# An antibody Fv against a peptidase M23 domain

The target was a peptidase M23 domain-containing protein from an Acidobacteriota bacterium.

Target sequence: MARIFPLKVKVDSYKSNYSCRFGAPRNDGRKHGGVDLAANVGADVFAVGDGVVVEAAGGFDKYGTSVIVPPMKRVGDFVEMGELIAKVGKQPGGTQLHLEMYDGTESGQFLQPGNLPYKRRGNIVDPTPFMDSWQPK

Starting Fv, numbered sequentially along each chain: VH: EVQLVESGGGLVQPGGSLRLSCAASGYTFSDLVINWVRQAPGKGLEWVGWIEAGDGDTTYAADFKRRFTFSLDTSKSTAYLQMNSLRAEDTAVYYCAKLYSSDYSPIPYFDVWGQGTLVTVSS VL: DIQMTQSPSSLSASVGDRVTITCSASQDISENVNWYQQKPGKAPKVLIYFADYLESGVPSRFSGSGSGTDFTLTISSLQPEDFATYYCQQSYDLPFTFGQGTKVEIK

This is the structural model for those sequences.
Amino acid sequence: MARIFPLKVKVDSYKSNYSCRFGAPRNDGRKHGGVDLAANVGADVFAVGDGVVVEAAGGFDKYGTSVIVPPMKRVGDFVEMGELIAKVGKQPGGTQLHLEMYDGTESGQFLQPGNLPYKRRGNIVDPTPFMDSWQPK
Amino acid sequence: EVQLVESGGGLVQPGGSLRLSCAASGYTFSDLVINWVRQAPGKGLEWVGWIEAGDGDTTYAADFKRRFTFSLDTSKSTAYLQMNSLRAEDTAVYYCAKLYSSDYSPIPYFDVWGQGTLVTVSS
Amino acid sequence: DIQMTQSPSSLSASVGDRVTITCSASQDISENVNWYQQKPGKAPKVLIYFADYLESGVPSRFSGSGSGTDFTLTISSLQPEDFATYYCQQSYDLPFTFGQGTKVEIK
């Protein structure tokens, strides 16, 4: 099953910058539920694999970072691996792509405020090995 | 609004032990990441480590890992620093400090500090 | 460990002077530098985070700049309450480390 890295630049931030790592502590007593990929505002975001859009980004609200999704993808749209699906949006304090990954077939809201340590659905996984595997040399 | 108050500093002989307290108020205690930072007289600041009050997870700078232990009493909204096998070079003002780490930016910094408590290790 | 080296170790200045303090990191740390002010007998207080963002309530005469390995704190017009020691601090990786400090004194 082929996958690609979602940005066209080499990114080390999810390992080298402690606060960008999966599991780094946050203000609200939780741990970081994904990885942060340092990128400039407006950087292209590509689909990591074939899939179906199940939610379109509406701004900075659910996952602690924002991706401005241009009106090029809607819920139900098919995407192919490598397809341009979004651009990195502006946010306070810096710009980055926040990426979370979930395994299995669980459904429902990603945000689960009572579900420590990530305050996310229980099938959340560490994206780091996948980022390492997908990133081109 | 958020306040941190250290206590428990004093004079102790080399090889001795001392427990410092960091009492927190004005914030939900379980949301805090409480750091310990020390400053030897006339010297700079040195990070000792932190404890995450939500689950008790601890992280120590390598030099302190064997002799210093963090703990919590959630009923008192208080973090502790247990120092053992104290040496003259451990003489310092010890601060506790709140970590600020926002979902909007992965830029942690120490936004609230206590007043510090002095530990003197001397024969 | 990431070393943070401040320059100068101390300086003397007059009220109204422009003051510049530099901090160098032993590796690329992006913009992950914070600056603290410490007055005698007091705890440090954050002035600047993420290289150039001003903490709420800090006067606009304070500013920060830099990226990568070289960072600068500037006080555009020094005031009497600004005589203090200033520390840079990297928050890029553990252990968090501070510069040795720069003492700003009355000339």

All structures and effects described here came from a computational model's assessment of the interface, not from measurement.

## Around target K31 and Y18

The first mutant combined E to L at VH position 52 with L to W at VL position 94. VH E52 had lain against target P25 and formed a salt bridge with K31, while VL L94 had rested on target Y18. The pair ranked far lower than the starting design and was dropped. The model could not place this Fv with confidence. Loss of the charge pair or crowding by tryptophan could have been responsible, but neither mutation was tested alone.

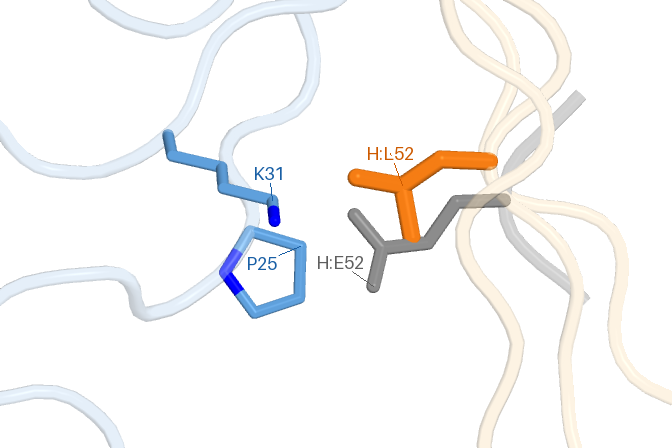
E to L at VH position 52 near target P25 and K31, with the old side chain gray, the new one orange and target residues blue. Throughout, dashed lines are the polar contacts of just the one model drawn; the text counts only contacts that most of the models share.

The next mutation was P to V at VH position 108, in CDR-H3, where proline had touched target S19. Computed binding went up, and this mutant became the running best. Valine lay against target Y18, as now did VL F96, although the salt bridge from VH D103 to target R26 was among the contacts lost. Removing the proline ring may have let the loop settle into a better nonpolar fit around Y18.

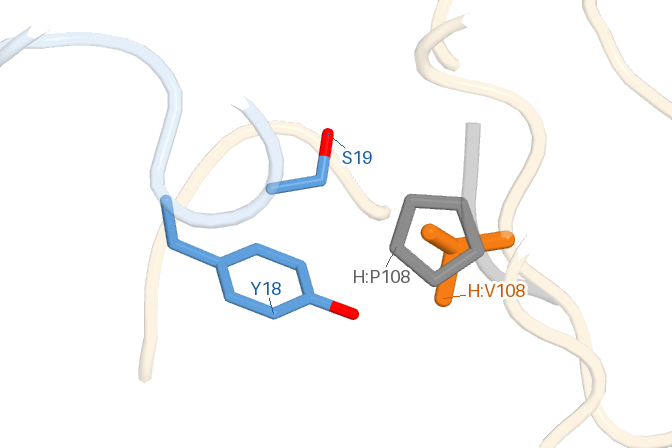
P to V at VH position 108, with target Y18 and S19.

## The target loops at N27 and G93

VH S102, which only grazed target R26 and N27, was changed from S to R. The mutant was far less likely to bind, by the model, and was discarded. No reliable binding geometry emerged. A long, positive side chain may have been hard to accommodate so close to target R26.

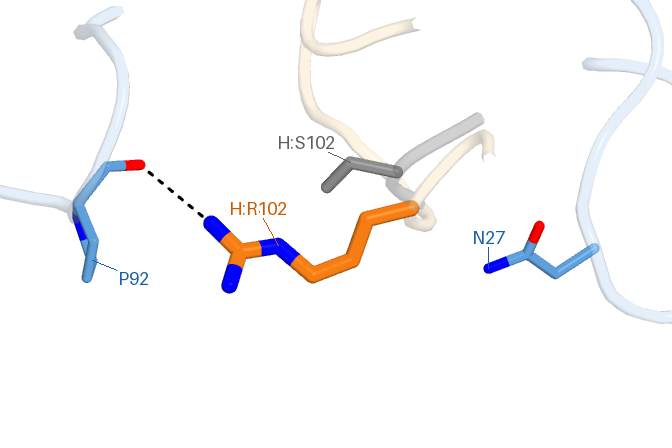
S to R at VH position 102, with target N27 and P92.

In CDR-L2, F to Y at VL position 50 added a hydroxyl to a ring that lay over target G93 and G94. The mutation was predicted to be harmless but brought no gain, so phenylalanine stayed. Tyrosine kept the packing and formed a hydrogen bond to the G94 backbone. Such a bond may do little more than replace one to water.

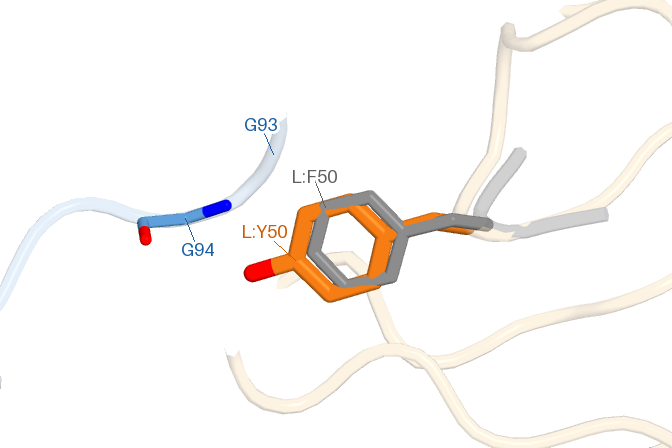
F to Y at VL position 50, with target G93 and G94.

Y to L at VH position 27, in CDR-H1, replaced a tyrosine that had been hydrogen-bonded to the backbone of target N27. Computed binding was about the same, and the running best was retained. Leucine made no persistent contact with the target, suggesting that the original bond contributed little.

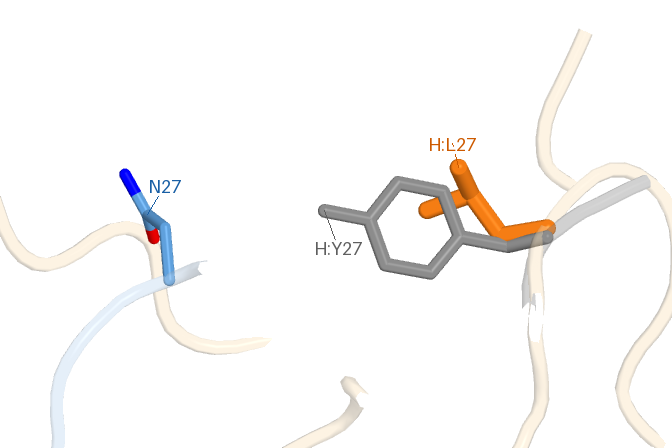
Y to L at VH position 27, with target N27.

Back in CDR-H3 came D to W at VH position 103. The aspartate had formed a salt bridge with target R30, while also sitting near the like charges of target D28 and D61. This mutation was predicted to impair binding severely and was not kept. The model found no dependable placement for the Fv. A bulky, largely nonpolar indole probably suited this charged patch poorly, whatever repulsion it relieved.

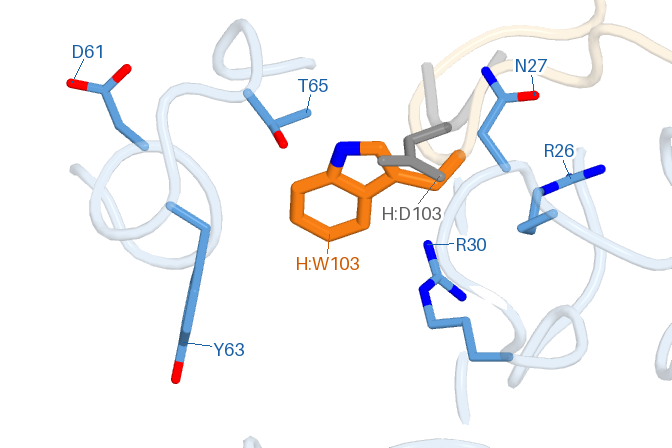
D to W at VH position 103, with target residues including R26, R30 and D61.

S to G at VH position 105 removed a side chain from a residue that had pressed against target G93. The mutant ranked higher and took over as the running best, carrying VH V108 with it. Glycine only brushed target Q91, P92 and Q96, but VH S101 gained packing against target R26. Since glycine can adopt backbone angles difficult for other residues, the benefit may have come from a better-seated loop.

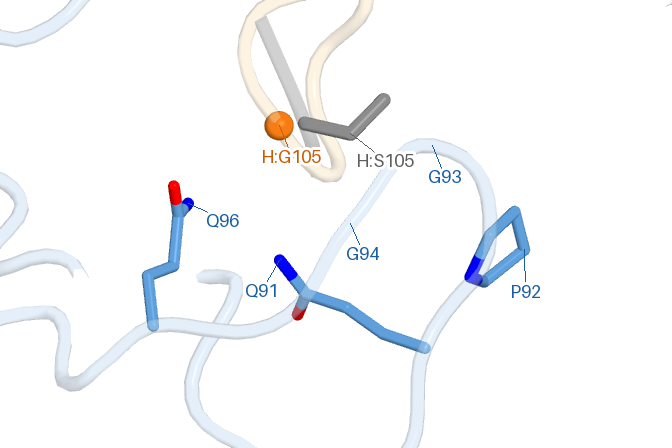
G in place of S at VH position 105, with target Q91, P92, G93, G94 and Q96.

## The CDR-H2 and CDR-L3 flanks

G to I at VH position 54 put a branched side chain at a CDR-H2 site with no lasting target contact. Computed binding went down, so glycine remained. Isoleucine did reach target G29 and L116, and VH D103 gained a backbone hydrogen bond to target R26. These added contacts did not explain the decline; one possibility is that the CDR-H2 turn needed glycine's flexibility.

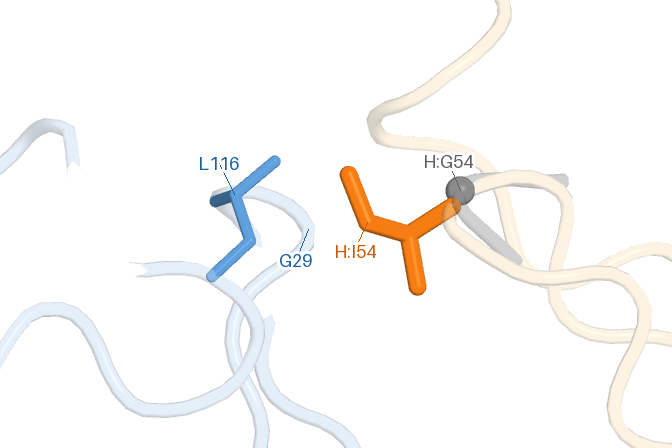
G to I at VH position 54, with target G29 and L116.

The following mutant paired Y to E at VL position 92 with D to S at VL position 93. The tyrosine had packed against target S16 and N17, with a hydrogen bond to S16 and a main-chain bond to Y18. The aspartate had formed a salt bridge with target R21. The pair ranked about level with the running best and was not carried forward. Glutamate packed against and hydrogen-bonded to N17 and preserved the main-chain bond, while serine made only glancing contacts and lost the salt bridge. These side chains therefore seemed replaceable as a pair, though opposing effects could have cancelled.

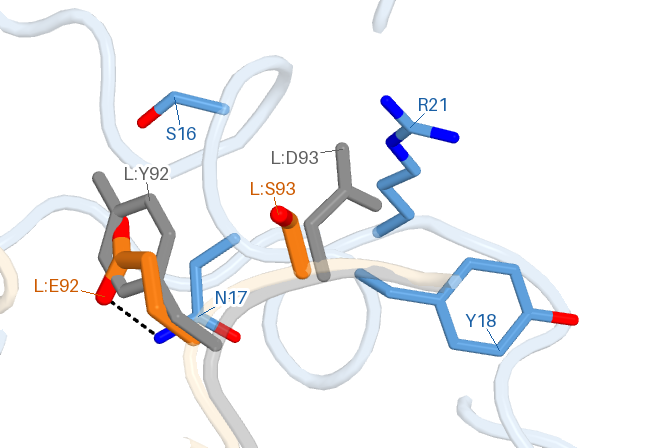
Y to E at VL position 92 and D to S at VL position 93, with target S16, N17, Y18 and R21.

## CDR-H3 between target N27 and Q96

VH Y100, which had lain against target N27, was changed from Y to T. The mutation was predicted to be very harmful and was set aside. Threonine scarcely reached N27. Neighbouring VH S101 also lost its packing on target R26 and its hydrogen bond to the P25 backbone, so the ring may have supported the surrounding loop.

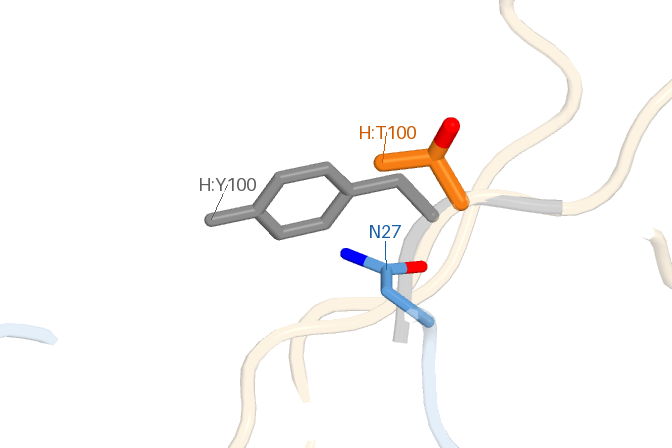
Y to T at VH position 100, with target N27.

Y to R at VH position 100 replaced the same N27-contacting ring with a longer, charged side chain. Computed binding again fell sharply, and tyrosine stayed. Arginine made little contact with N27, while VH V33 and S101 lost contacts with target P25 and VH Y27 lost its bond to target N27. With both a short and a long replacement faring badly, the flat aromatic shape was probably what mattered.

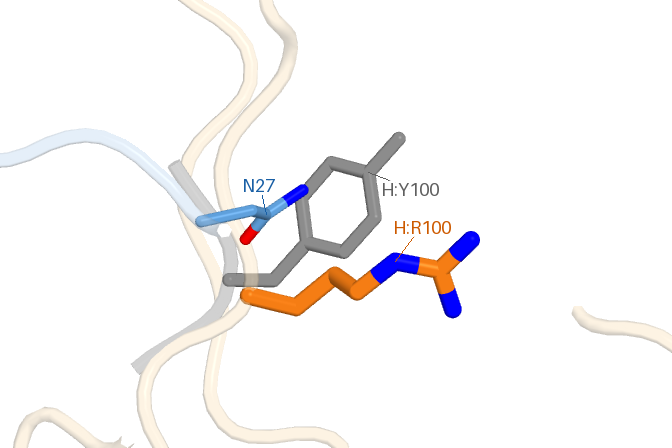
Y to R at VH position 100, with target N27.

S to A at VH position 101 came together with P to R at VH position 106. The serine had packed on target R26 and hydrogen-bonded to P25 and N27, whereas the proline had only skimmed target N17, S19, C20 and Q96. The combination was predicted to improve binding and became the running best, adding to VH G105 and V108.

Alanine gave up the P25 bond but kept the R26 packing and its main-chain bonds to N27. Arginine lay against target C20 and G94, formed a main-chain bond with G93, and hydrogen-bonded to Q96 and the T95 backbone. That network plausibly helped, although the gain could not be assigned to either mutation alone.

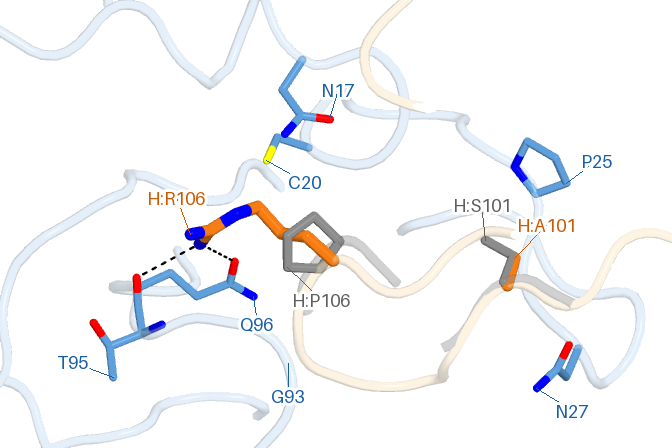
P to R at VH position 106 and S to A at VH position 101, with target residues including C20, P25, N27, G93, T95 and Q96.

Y to T at VH position 104 removed a ring that had rested on target P92. The mutant ranked much lower and was not retained. The threonine backbone formed hydrogen bonds to target R26 and Q96, but the P92 packing disappeared, and VH R106 lost its contacts with target C20 and T95. Aromatic rings pack well against proline, and this one may also have held the loop in position.

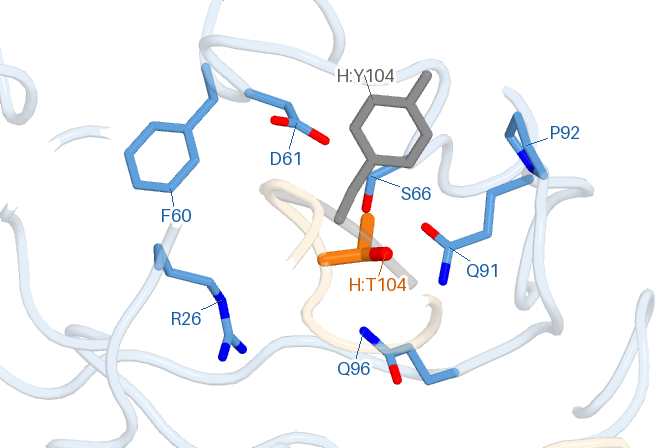
Y to T at VH position 104, with target residues including R26, Q91, P92 and Q96.

R to K at VH position 106 kept the positive charge of a residue that had engaged target C20 and G93 through Q96. By the model, this mutant was much less likely to bind, so arginine stayed. Lysine still packed on G93, G94 and Q96 and hydrogen-bonded to Q96, but lost the C20 contact and the bonds to G93 and T95. VL F50 and Y53 also lost contacts with this target loop. Charge alone seemed insufficient, perhaps because arginine's flat guanidinium group can donate hydrogen bonds over a wider span.

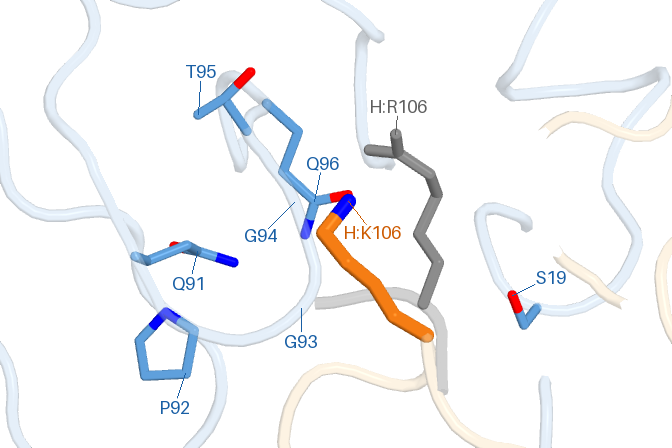
R to K at VH position 106, with target residues including G93, G94, T95 and Q96.

## The whole interface

The best design overall carried S to A at position 101, S to G at position 105, P to R at position 106 and P to V at position 108, all in VH, with VL unchanged. It ranked far higher than the starting design, and its interface was predicted with confidence.

Final Fv: VH: EVQLVESGGGLVQPGGSLRLSCAASGYTFSDLVINWVRQAPGKGLEWVGWIEAGDGDTTYAADFKRRFTFSLDTSKSTAYLQMNSLRAEDTAVYYCAKLYASDYGRIVYFDVWGQGTLVTVSS VL: DIQMTQSPSSLSASVGDRVTITCSASQDISENVNWYQQKPGKAPKVLIYFADYLESGVPSRFSGSGSGTDFTLTISSLQPEDFATYYCQQSYDLPFTFGQGTKVEIK

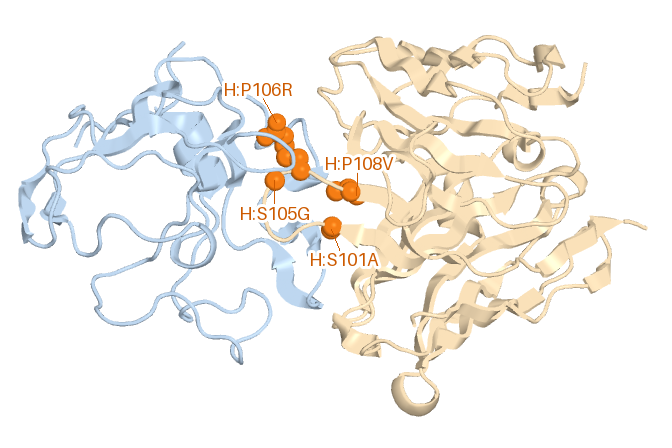
The final complex, with the target pale blue, the Fv pale orange and side chains that differ from the start as orange spheres.

Against this target, the predictions favored a CDR-H3 that engaged both the P25 to N27 stretch and the P92 to Q96 stretch. In VH, they favored tyrosine at 100 against target N27, tyrosine at 104 against target P92, and arginine at 106 reaching target T95 and Q96. Around these, they favored small residues at VH 101 and 102, aspartate at 103, glycine at 105 and valine over proline at 108. VH E52, D55 and D57 remained paired with target K31, and VH W50 and VL L94 covered target Y18, though none was tested singly.

VH 27, VL 50 and the VL 92 and 93 pair tolerated the substitutions tried. The predictions argued against bulk at VH 54, 102 and 103, removing the ring at VH 100 or 104, lysine at VH 106, and combining leucine at VH 52 with tryptophan at VL 94.